A tryptophan on a loop is the most distinctive residue of this site on a bacterial cyclophilin-like domain-containing protein. Nearby strands and loops add tyrosines, phenylalanines, alanines and several charged side chains, and a 63-residue minibinder meets them with two helices. All structures and binding changes described here come from computer prediction, not from laboratory measurement.

Target sequence: MPTRSLGLGLFWLAGLAHMANADDQHKQPIVQKIAVQMQERLIRIVMEIDGTTLDATLEGNKTAEHFVSLLPLSLTLEDYAATEKIGDLPEKLSTQDAPAGYVPAAGDLAYYAPWGNLAIFHKNFRYSPQLVKLGHFDSGLEVLRKSGAKQVTIRRSEGEK

Starting binder sequence: QRPPTPEENKYFDEQYAVMEERLDASVEAAGGKMSDEKYRKLYDKYFKMFEKQFAKLMAENAQ

Co-folded model of the target and the binder:
């Protein structure tokens, strides 16, 4: 029974960290406003595939900015595993300040640094080292799940200027 | 023709393991069973992609 009192002491220390977060909450409305404004500045792109268009929002990272600088692109997407389609980029992207990797989700647009390829996931997959998230497609995974190579174009969305 | 460097060997091992994970994912998507012929075709496709990337790395490092 006495050992539970030590656990309560640790909860009080965690509570002090929580009170520090409450002090940050005095600034919460300003932080929220800045975060919303940054999201409104994120770049939108369009991928044309199989006579339809898929829209995506890009991440605000240096790798995604480099990717945008290469648009418009025409490329062939090929099946790789049952989880993604991949396509060659005309040059390797900067991975400056990129995380060591991440867990891709269905709909993600990503860059695989070791191969220098674009990867579009249509199913979830496990943690992948040296994978950088570029953005996420709003919808249209059913088109991406169709087997076979796809000729696509990718461009910035019009009216986002 | 030259032997790979230690860094190139590490790249080889890591990217071969990535290829194996993708093969496993394809087998799982087929319900955990795949004919020997279909598996060999898939392995050959993915190995060719892997081999192309490794050859590109070695060529870049030789420059």
């Amino acid at each position: 029974m006495p050992t539970r009192s030590l656990g309560l002491g640790l909860f009080w220390l965690a509570g002090l960290a929580h009170m520090a977060n409450a002090d940050d909450q005095h600034k919460q409305p300003i932080v929220q406003k800045i975060a919303v404004q940054m999201q409104e500045r994120l770049i939108r792109i369009v991928m044309e595939i199989d006579g339809t268009t898929l829209d995506a929002t890009l991440e605000g990272n240096k790798t995604a900015e480099h990717f945008v600088s290469l648009l418009p692109l025409s490329l062939t997407l090929e099946d790789y595993a049952a989880t993604e389609k991949i396509g060659d980029l005309p040059e390797k992207l900067s991975t400056q300040d990129a995380p060591a990797g991440y867990v891709p989700a269905a709909g993600d647009l990503a860059y695989y640094a070791p191969w220098g390829n674009l990867a579009i996931f249509h199913k979830n997959f496990r943690y992948s080292p040296q994978l950088v998230k570029l953005g996420h497609f709003d919808s249209g995974l059913e088109v991406l799940r169709k087997s076979g190579a796809k000729q696509v174009t990718i461009r910035r969305s019009e009216g986002e200027k | 023709q030259r032997p790979p460097t230690p860094e190139e060997n590490k790249y080889f091992d890591e990217q071969y393991a990535v290829m194996e994970e993708r093969l496993d994912a394809s087998v799982e998507a087929a319900g955990g069973k795949m004919s020997d012929e279909k598996y060999r075709k898939l392995y050959d496709k993915y190995f060719k992609m892997f081999e192309k990337q490794f050859a590109k790395l070695m060529a870049e490092n030789a420059q």

In the starting model, binder Gln15, Met49 and Gln53 gather around that tryptophan, target Trp115, while binder Arg22 and Tyr46 lie against target Tyr80 and Ala81. Throughout, residues cited with numbers above 63 belong to the target, and the rest to the binder. Each variant is made from the best design so far, the incumbent, and compared with it.

## Variant 1

What does Tyr11→Trp, in helix 1, do to the starting design?

Result: The modelled interface improves. Tyr11 makes a hydrogen bond to the backbone of target Pro114, whereas Trp11 rests against the neighbouring Trp115. The broader ring probably helps by covering more of the target's aromatic surface. This variant becomes the incumbent.

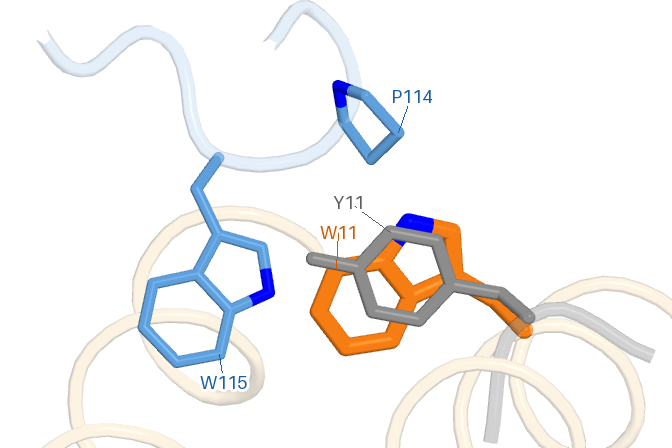
Tyr11→Trp beside target Pro114 and Trp115, with the old side chain gray, the new one orange and target residues blue. Throughout, dashed lines are the polar contacts of just the one model drawn; some don't hold up in repeat predictions, and the text doesn't count them.

## Variant 2

How does the binder fare with Ala25→Met in helix 1 and Tyr46→Val in helix 2?

Result: Predicted binding is greatly reduced, and the incumbent stays. Ala25 sits against target Phe125, while Tyr46 contacts Tyr80 and Ala81 and hydrogen-bonds to the Ala81 backbone. The variant cannot be placed reliably on the target. Methionine may crowd Phe125, and valine lacks tyrosine's reach and hydroxyl, but either mutation could be responsible.

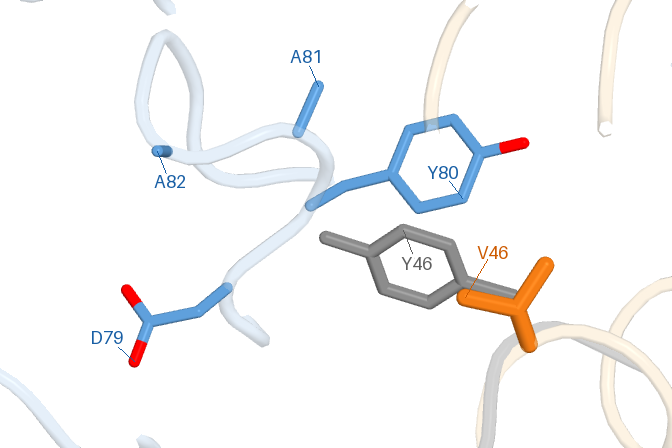
Tyr46→Val, overlaid on the incumbent's pose, with target Asp79, Tyr80, Ala81 and Ala82.

## Variant 3

Suppose helix 1 takes Arg22→Tyr and helix 2 takes Gln53→Glu. What follows?

Result: The modelled interface deteriorates sharply, so neither mutation is kept. In the incumbent, Arg22 lies along target Tyr80, Ala81 and Phe125 and forms a salt bridge with Glu84, and Gln53 touches Trp115. No dependable arrangement emerges for the variant. Removing the partner of Glu84 and putting a negative charge against Trp115 are both plausible costs.

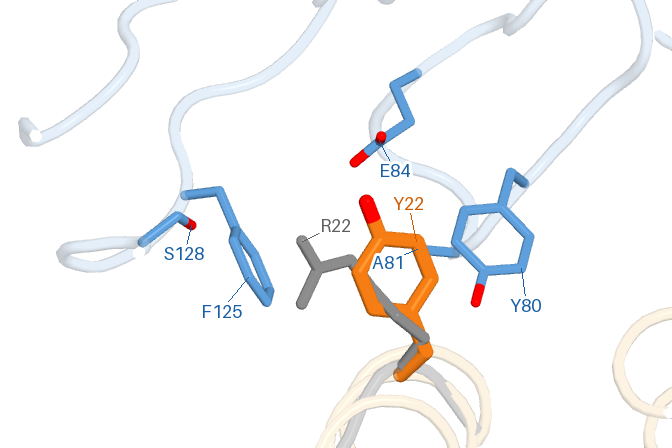
Arg22→Tyr, superimposed on the incumbent's pose, among target Tyr80, Ala81, Glu84 and Phe125.

## Variant 4

What is the effect of Gln15→Val alone, in helix 1?

Result: This mutation is expected to reduce affinity greatly and is dropped. Gln15 hydrogen-bonds to target Tyr112 and Trp115 and fits against Tyr112 and Pro114. With valine, the binder's placement becomes uncertain. A short, branched hydrocarbon cannot make those bonds, which suggests that this position needs glutamine's length and polar tip.

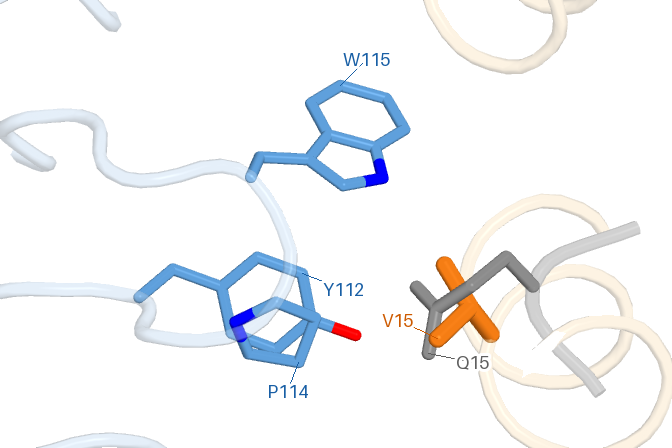
Gln15→Val with target Tyr112, Pro114 and Trp115.

## Variant 5

Helix 1 receives both Arg22→Phe and Ala25→Gln. How does it compare?

Result: Predicted binding falls steeply, leaving the incumbent in place. Both original residues touch target Phe125, and the variant has no trustworthy bound structure. Phenylalanine, like tyrosine earlier, cannot replace the salt bridge to Glu84, and glutamine may be too large for alanine's space. Their separate effects remain unknown.

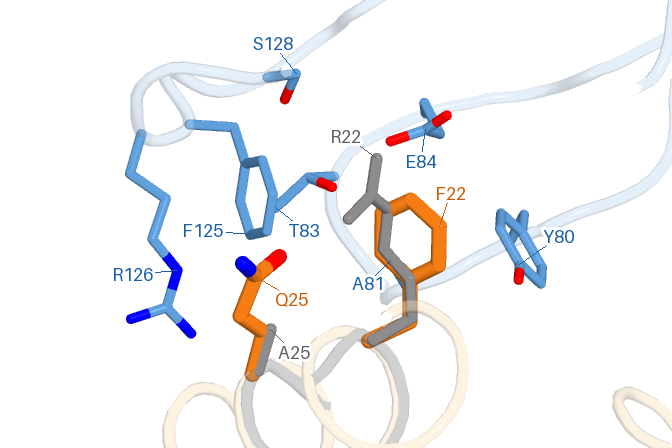
Arg22→Phe and Ala25→Gln, overlaid on the incumbent's pose, near target Tyr80, Glu84 and Phe125.

## Variant 6

What happens when helix 2 carries Gln53→Leu and Glu60→Ala?

Result: The modelled interface deteriorates badly, and the pair is discarded. Gln53 leans on target Trp115 and Glu60 forms a salt bridge with Lys92, but the variant finds no convincing position. Alanine cannot keep the charge pair, and leucine may fit the tryptophan less well despite being more hydrophobic.

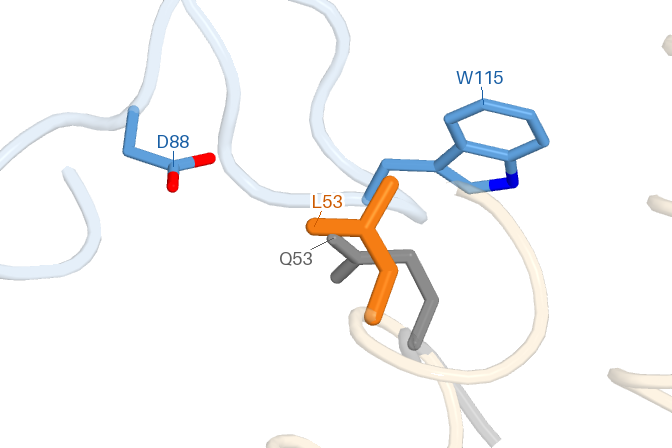
Gln53→Leu with target Asp88 and Trp115.

## Variant 7

How do Val18→Met and Ser26→Asp, both in helix 1, affect the design?

Result: Predicted binding is greatly improved. Val18 only grazes target Tyr112, whereas the longer Met18 reaches Ser128 and Pro129. Ser26 hardly meets Ala81 and Ala82, but Asp26 settles against Ala81 and hydrogen-bonds to the Ala82 backbone, a natural role for a carboxylate. Two marginal positions now engage the target, and either or both may explain the gain. Both mutations join Trp11 in the incumbent.

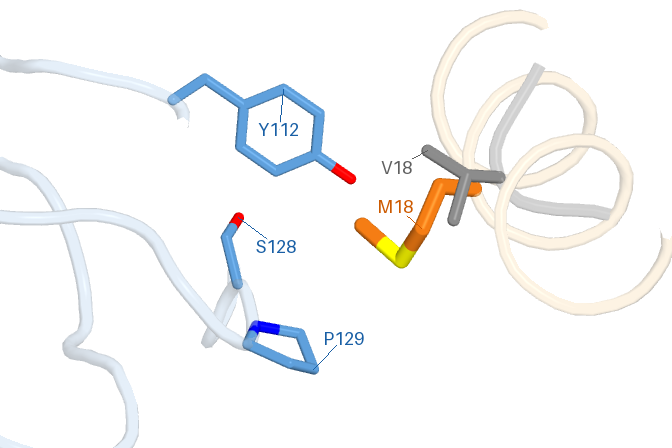
Val18→Met with target Tyr112, Ser128 and Pro129.

## Variant 8

What comes of combining Met19→Asp in helix 1 with Phe50→Gly in helix 2?

Result: The pair is expected to reduce affinity substantially and is not retained. Asp19, like Met19, just brushes target Tyr80, and Gly50 loses phenylalanine's light contact with Trp115. Elsewhere, Trp11 leaves Trp115, and Gln15 loses its Pro114 contact and its hydrogen bond to Trp115, although Met18 and Glu21 gain contacts around Phe125. The replaced residues may support the binder's own shape, especially as aspartate and glycine are poor helix formers.

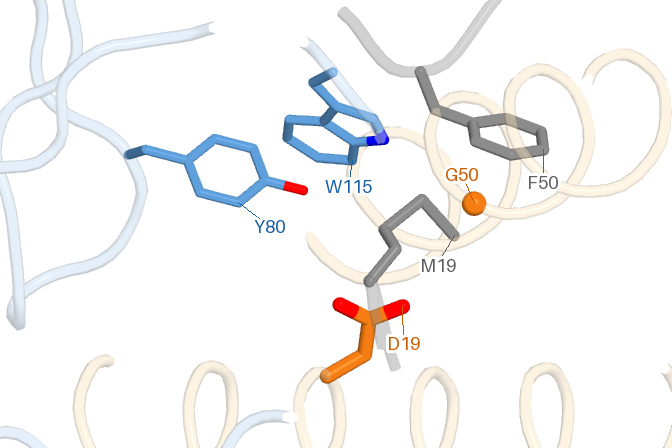
Met19→Asp and Phe50→Gly with target Tyr80 and Trp115.

## Variant 9

Consider Tyr46→Ser with Lys52→Ile, both in helix 2. Which way does the prediction move?

Result: The modelled interface deteriorates markedly, and the incumbent stands. Ser46 scarcely reaches target Tyr80 and gives up tyrosine's packing and hydrogen bond at Ala81. Ile52 loses the salt bridge to Asp88, though binder Lys56 takes it up. That substitute makes the missing tyrosine the likelier cause, consistent with variant 2, but neither variant isolates it.

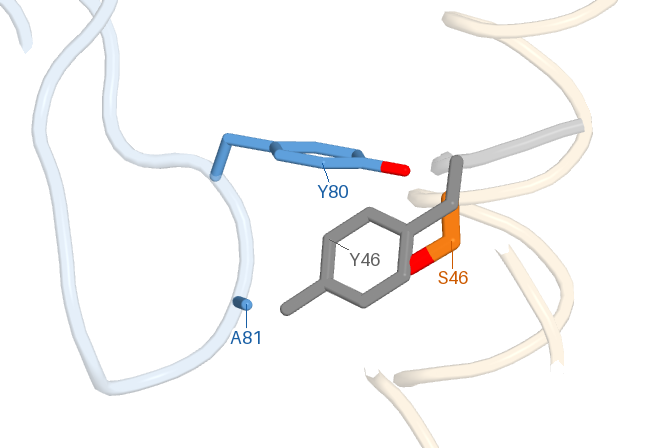
Tyr46→Ser with target Tyr80 and Ala81.

## Variant 10

What do Trp11→Ile and Met19→Val do in helix 1?

Result: Predicted binding is much reduced, so both are set aside. In the current incumbent, Trp11 both touches target Trp115 and hydrogen-bonds to the Pro114 backbone, while Met19 skims Tyr80. The variant's docking is unresolved. Isoleucine offers neither a ring nor a side-chain hydrogen-bond donor, and two β-branched residues may also weaken the helix.

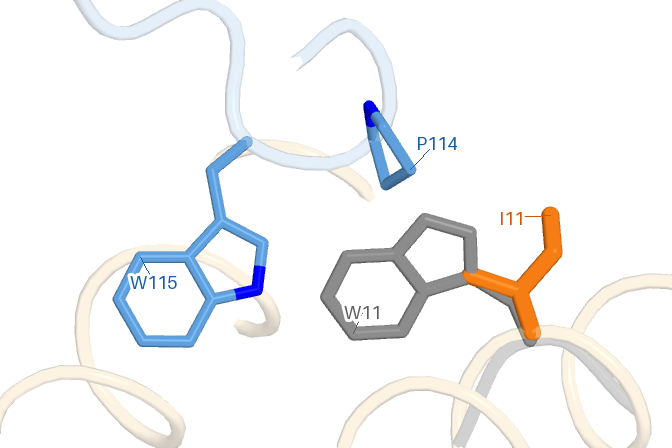
Trp11→Ile, placed on the incumbent's pose, beside target Pro114 and Trp115.

## Variant 11

How does the design respond to Asp26→Glu in helix 1 and Phe50→Tyr in helix 2?

Result: The modelled interface deteriorates considerably, and the incumbent remains. Glu26 contacts target Ala81 and Ala82, moving the backbone hydrogen bond from Ala82 to Ala81. Tyr50 sits more firmly on Trp115 and hydrogen-bonds to Tyr80. Meanwhile, binder Met18, Lys45 and Met49 lose their respective contacts with Ser128, Asp79 and Ile86. The larger side chains may gain locally while disturbing the wider fit.

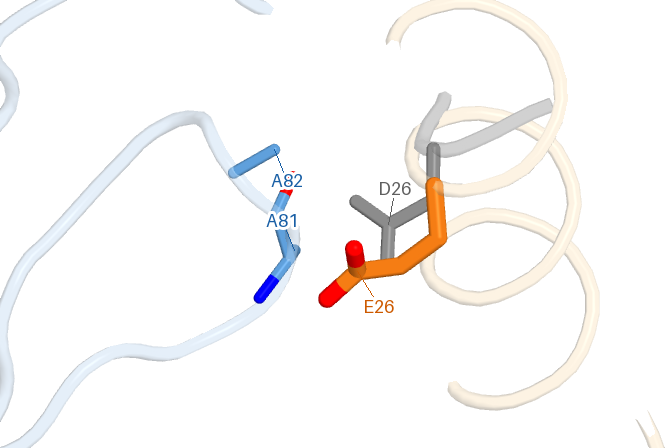
Asp26→Glu with target Ala81 and Ala82.

## Variant 12

What if helix 1 carries Met18→Tyr and Asp26→Met?

Result: These mutations are expected to reduce affinity severely, and neither goes forward. Met18 lies against target Ser128 and Pro129, and Asp26 bonds to the Ala82 backbone, but the variant yields no credible complex. A rigid ring may not fit where flexible methionine does, and Met26 is a poor substitute for a carboxylate as a hydrogen-bond acceptor.

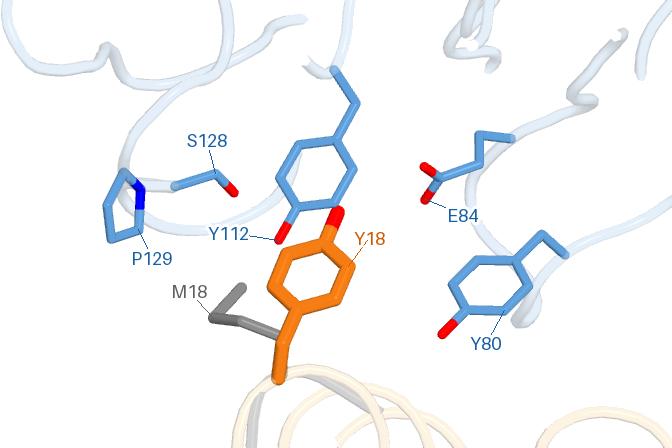
Met18→Tyr with target Tyr80, Glu84, Tyr112, Ser128 and Pro129.

## Variant 13

Glu21→Trp in helix 1 accompanies Lys45→Val in helix 2. What is the outcome?

Result: Predicted binding is strongly reduced, and the incumbent holds. Trp21 lies against target Phe125 and Arg126 but lacks glutamate's salt bridge to Arg126. Val45 loses lysine's hydrogen bond to the Asp79 backbone, and Met18 slips off Ser128. The new aromatic contact apparently cannot offset these changes, though which matters most is unclear.

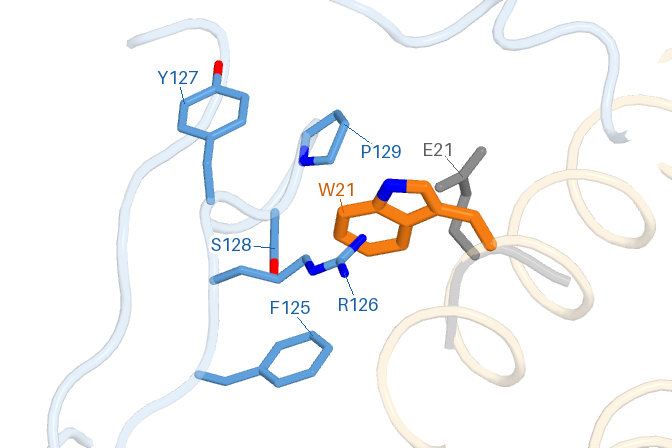
Glu21→Trp, with the incumbent overlaid on the variant's pose, near target Phe125, Arg126 and Ser128.

## Variant 14

Where do Gln15→Trp in helix 1 and Tyr46→Phe in helix 2 leave the design?

Result: The modelled interface deteriorates drastically, and the variant is rejected. The mutations remove the amide that bonds to target Tyr112 and Trp115 and the hydroxyl suited to bonding with the Ala81 backbone. No reliable pose remains. Since variant 4 shows that position 15 is sensitive, the bulky tryptophan could suffice, leaving the hydroxyl's importance unsettled.

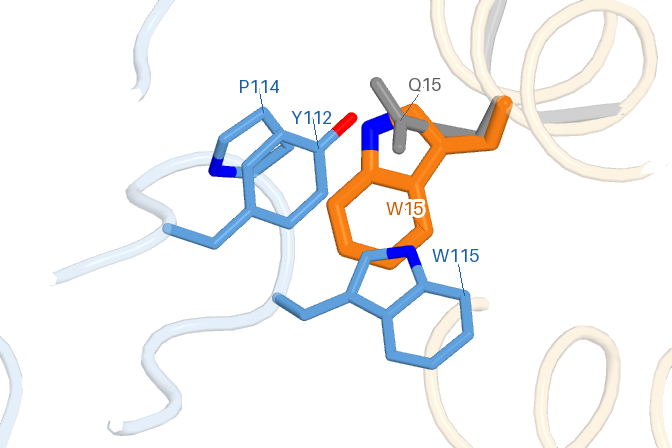
Gln15→Trp, superimposed on the incumbent's pose, with target Tyr112, Pro114 and Trp115.

## Variant 15

What does Arg22→Lys, in helix 1, do by itself?

Result: Predicted binding is essentially unchanged, so the incumbent keeps arginine. Lysine preserves the contacts with target Tyr80, Ala81 and Phe125 and the salt bridge to Glu84, while binder Met18 trades Pro129 for Phe125. A long chain with a positive tip seems to be enough here, in keeping with the losses in both variants that place an aromatic residue at this position.

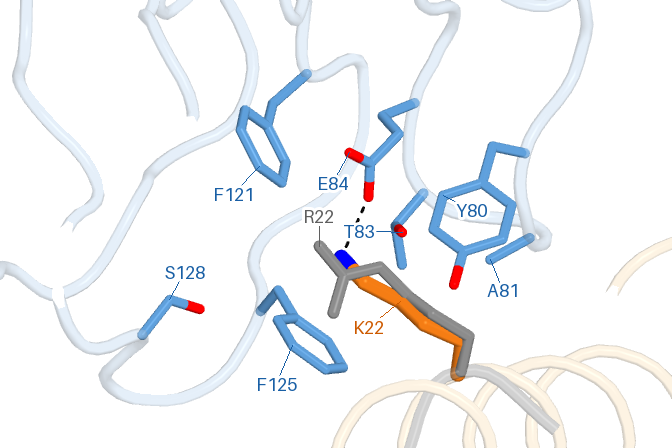
Arg22→Lys among target Tyr80, Ala81, Glu84 and Phe125.

## Variant 16

How does helix 1 fare with Glu21→Leu and Arg22→Lys together?

Result: The pair is expected to enhance affinity, and both mutations enter the incumbent. Leu21 gives up the salt bridge to target Arg126 but still rests against that residue. Lys22 and Met18 behave as in variant 15, where lysine alone makes little difference, so the gain points to leucine, at least alongside Lys22. It may suit the hydrocarbon part of Arg126 without tryptophan's bulk. The loss in variant 13 is therefore unlikely to stem from the missing salt bridge alone.

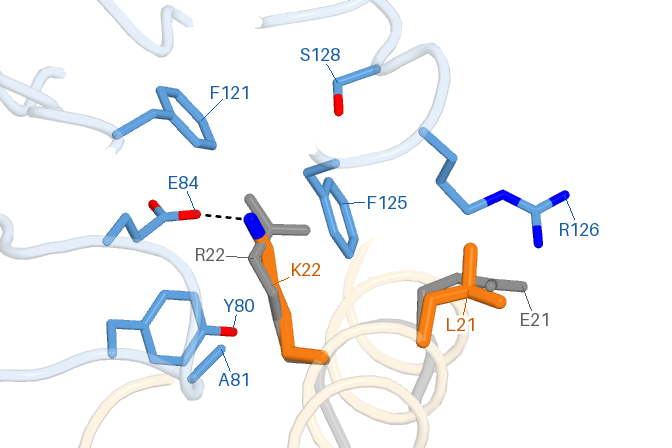
Glu21→Leu and Arg22→Lys with target Tyr80, Glu84, Phe125 and Arg126.

## What the target asks of a binder

Variant 16 is the best design overall, with predicted binding greatly improved over the start. It carries Tyr11→Trp, Val18→Met, Glu21→Leu, Arg22→Lys and Ser26→Asp.

Final binder sequence: QRPPTPEENKWFDEQYAMMELKLDADVEAAGGKMSDEKYRKLYDKYFKMFEKQFAKLMAENAQ

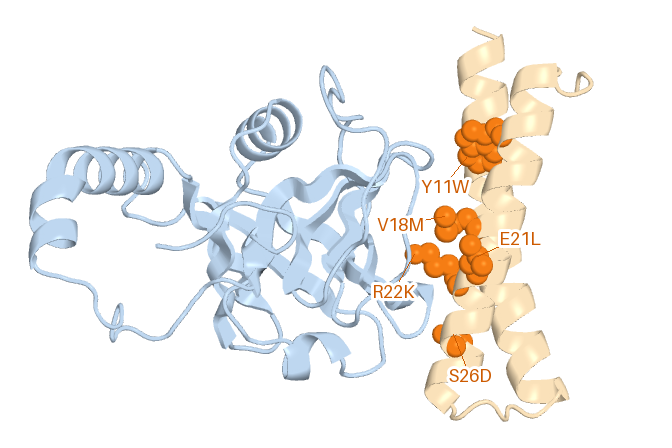
The whole final complex, with the target pale blue, the binder pale orange and side chains that differ from the start as orange spheres.

Around target Trp115, the predictions favor tryptophan at binder position 11 and a hydrogen-bonding glutamine at 15, supported by Met49, Phe50 and Gln53. Along target Tyr80 to Glu84, they favor lysine or arginine at 22, with tyrosine at 46 and aspartate at 26 bonding to the backbone. The target loop around Phe125 appears to suit nonpolar side chains of limited bulk: methionine at 18, leucine at 21 and alanine at 25. Binder Lys45 and Glu60 add polar links to target Asp79 and Lys92.

The clearest thing to avoid is valine in place of Gln15. With less certainty, because the evidence comes from paired mutations, the predictions also disfavor aromatic rings at 18, 21 or 22, larger residues at 25 or 26, small ones at 46, and poor helix formers at 19 or 50.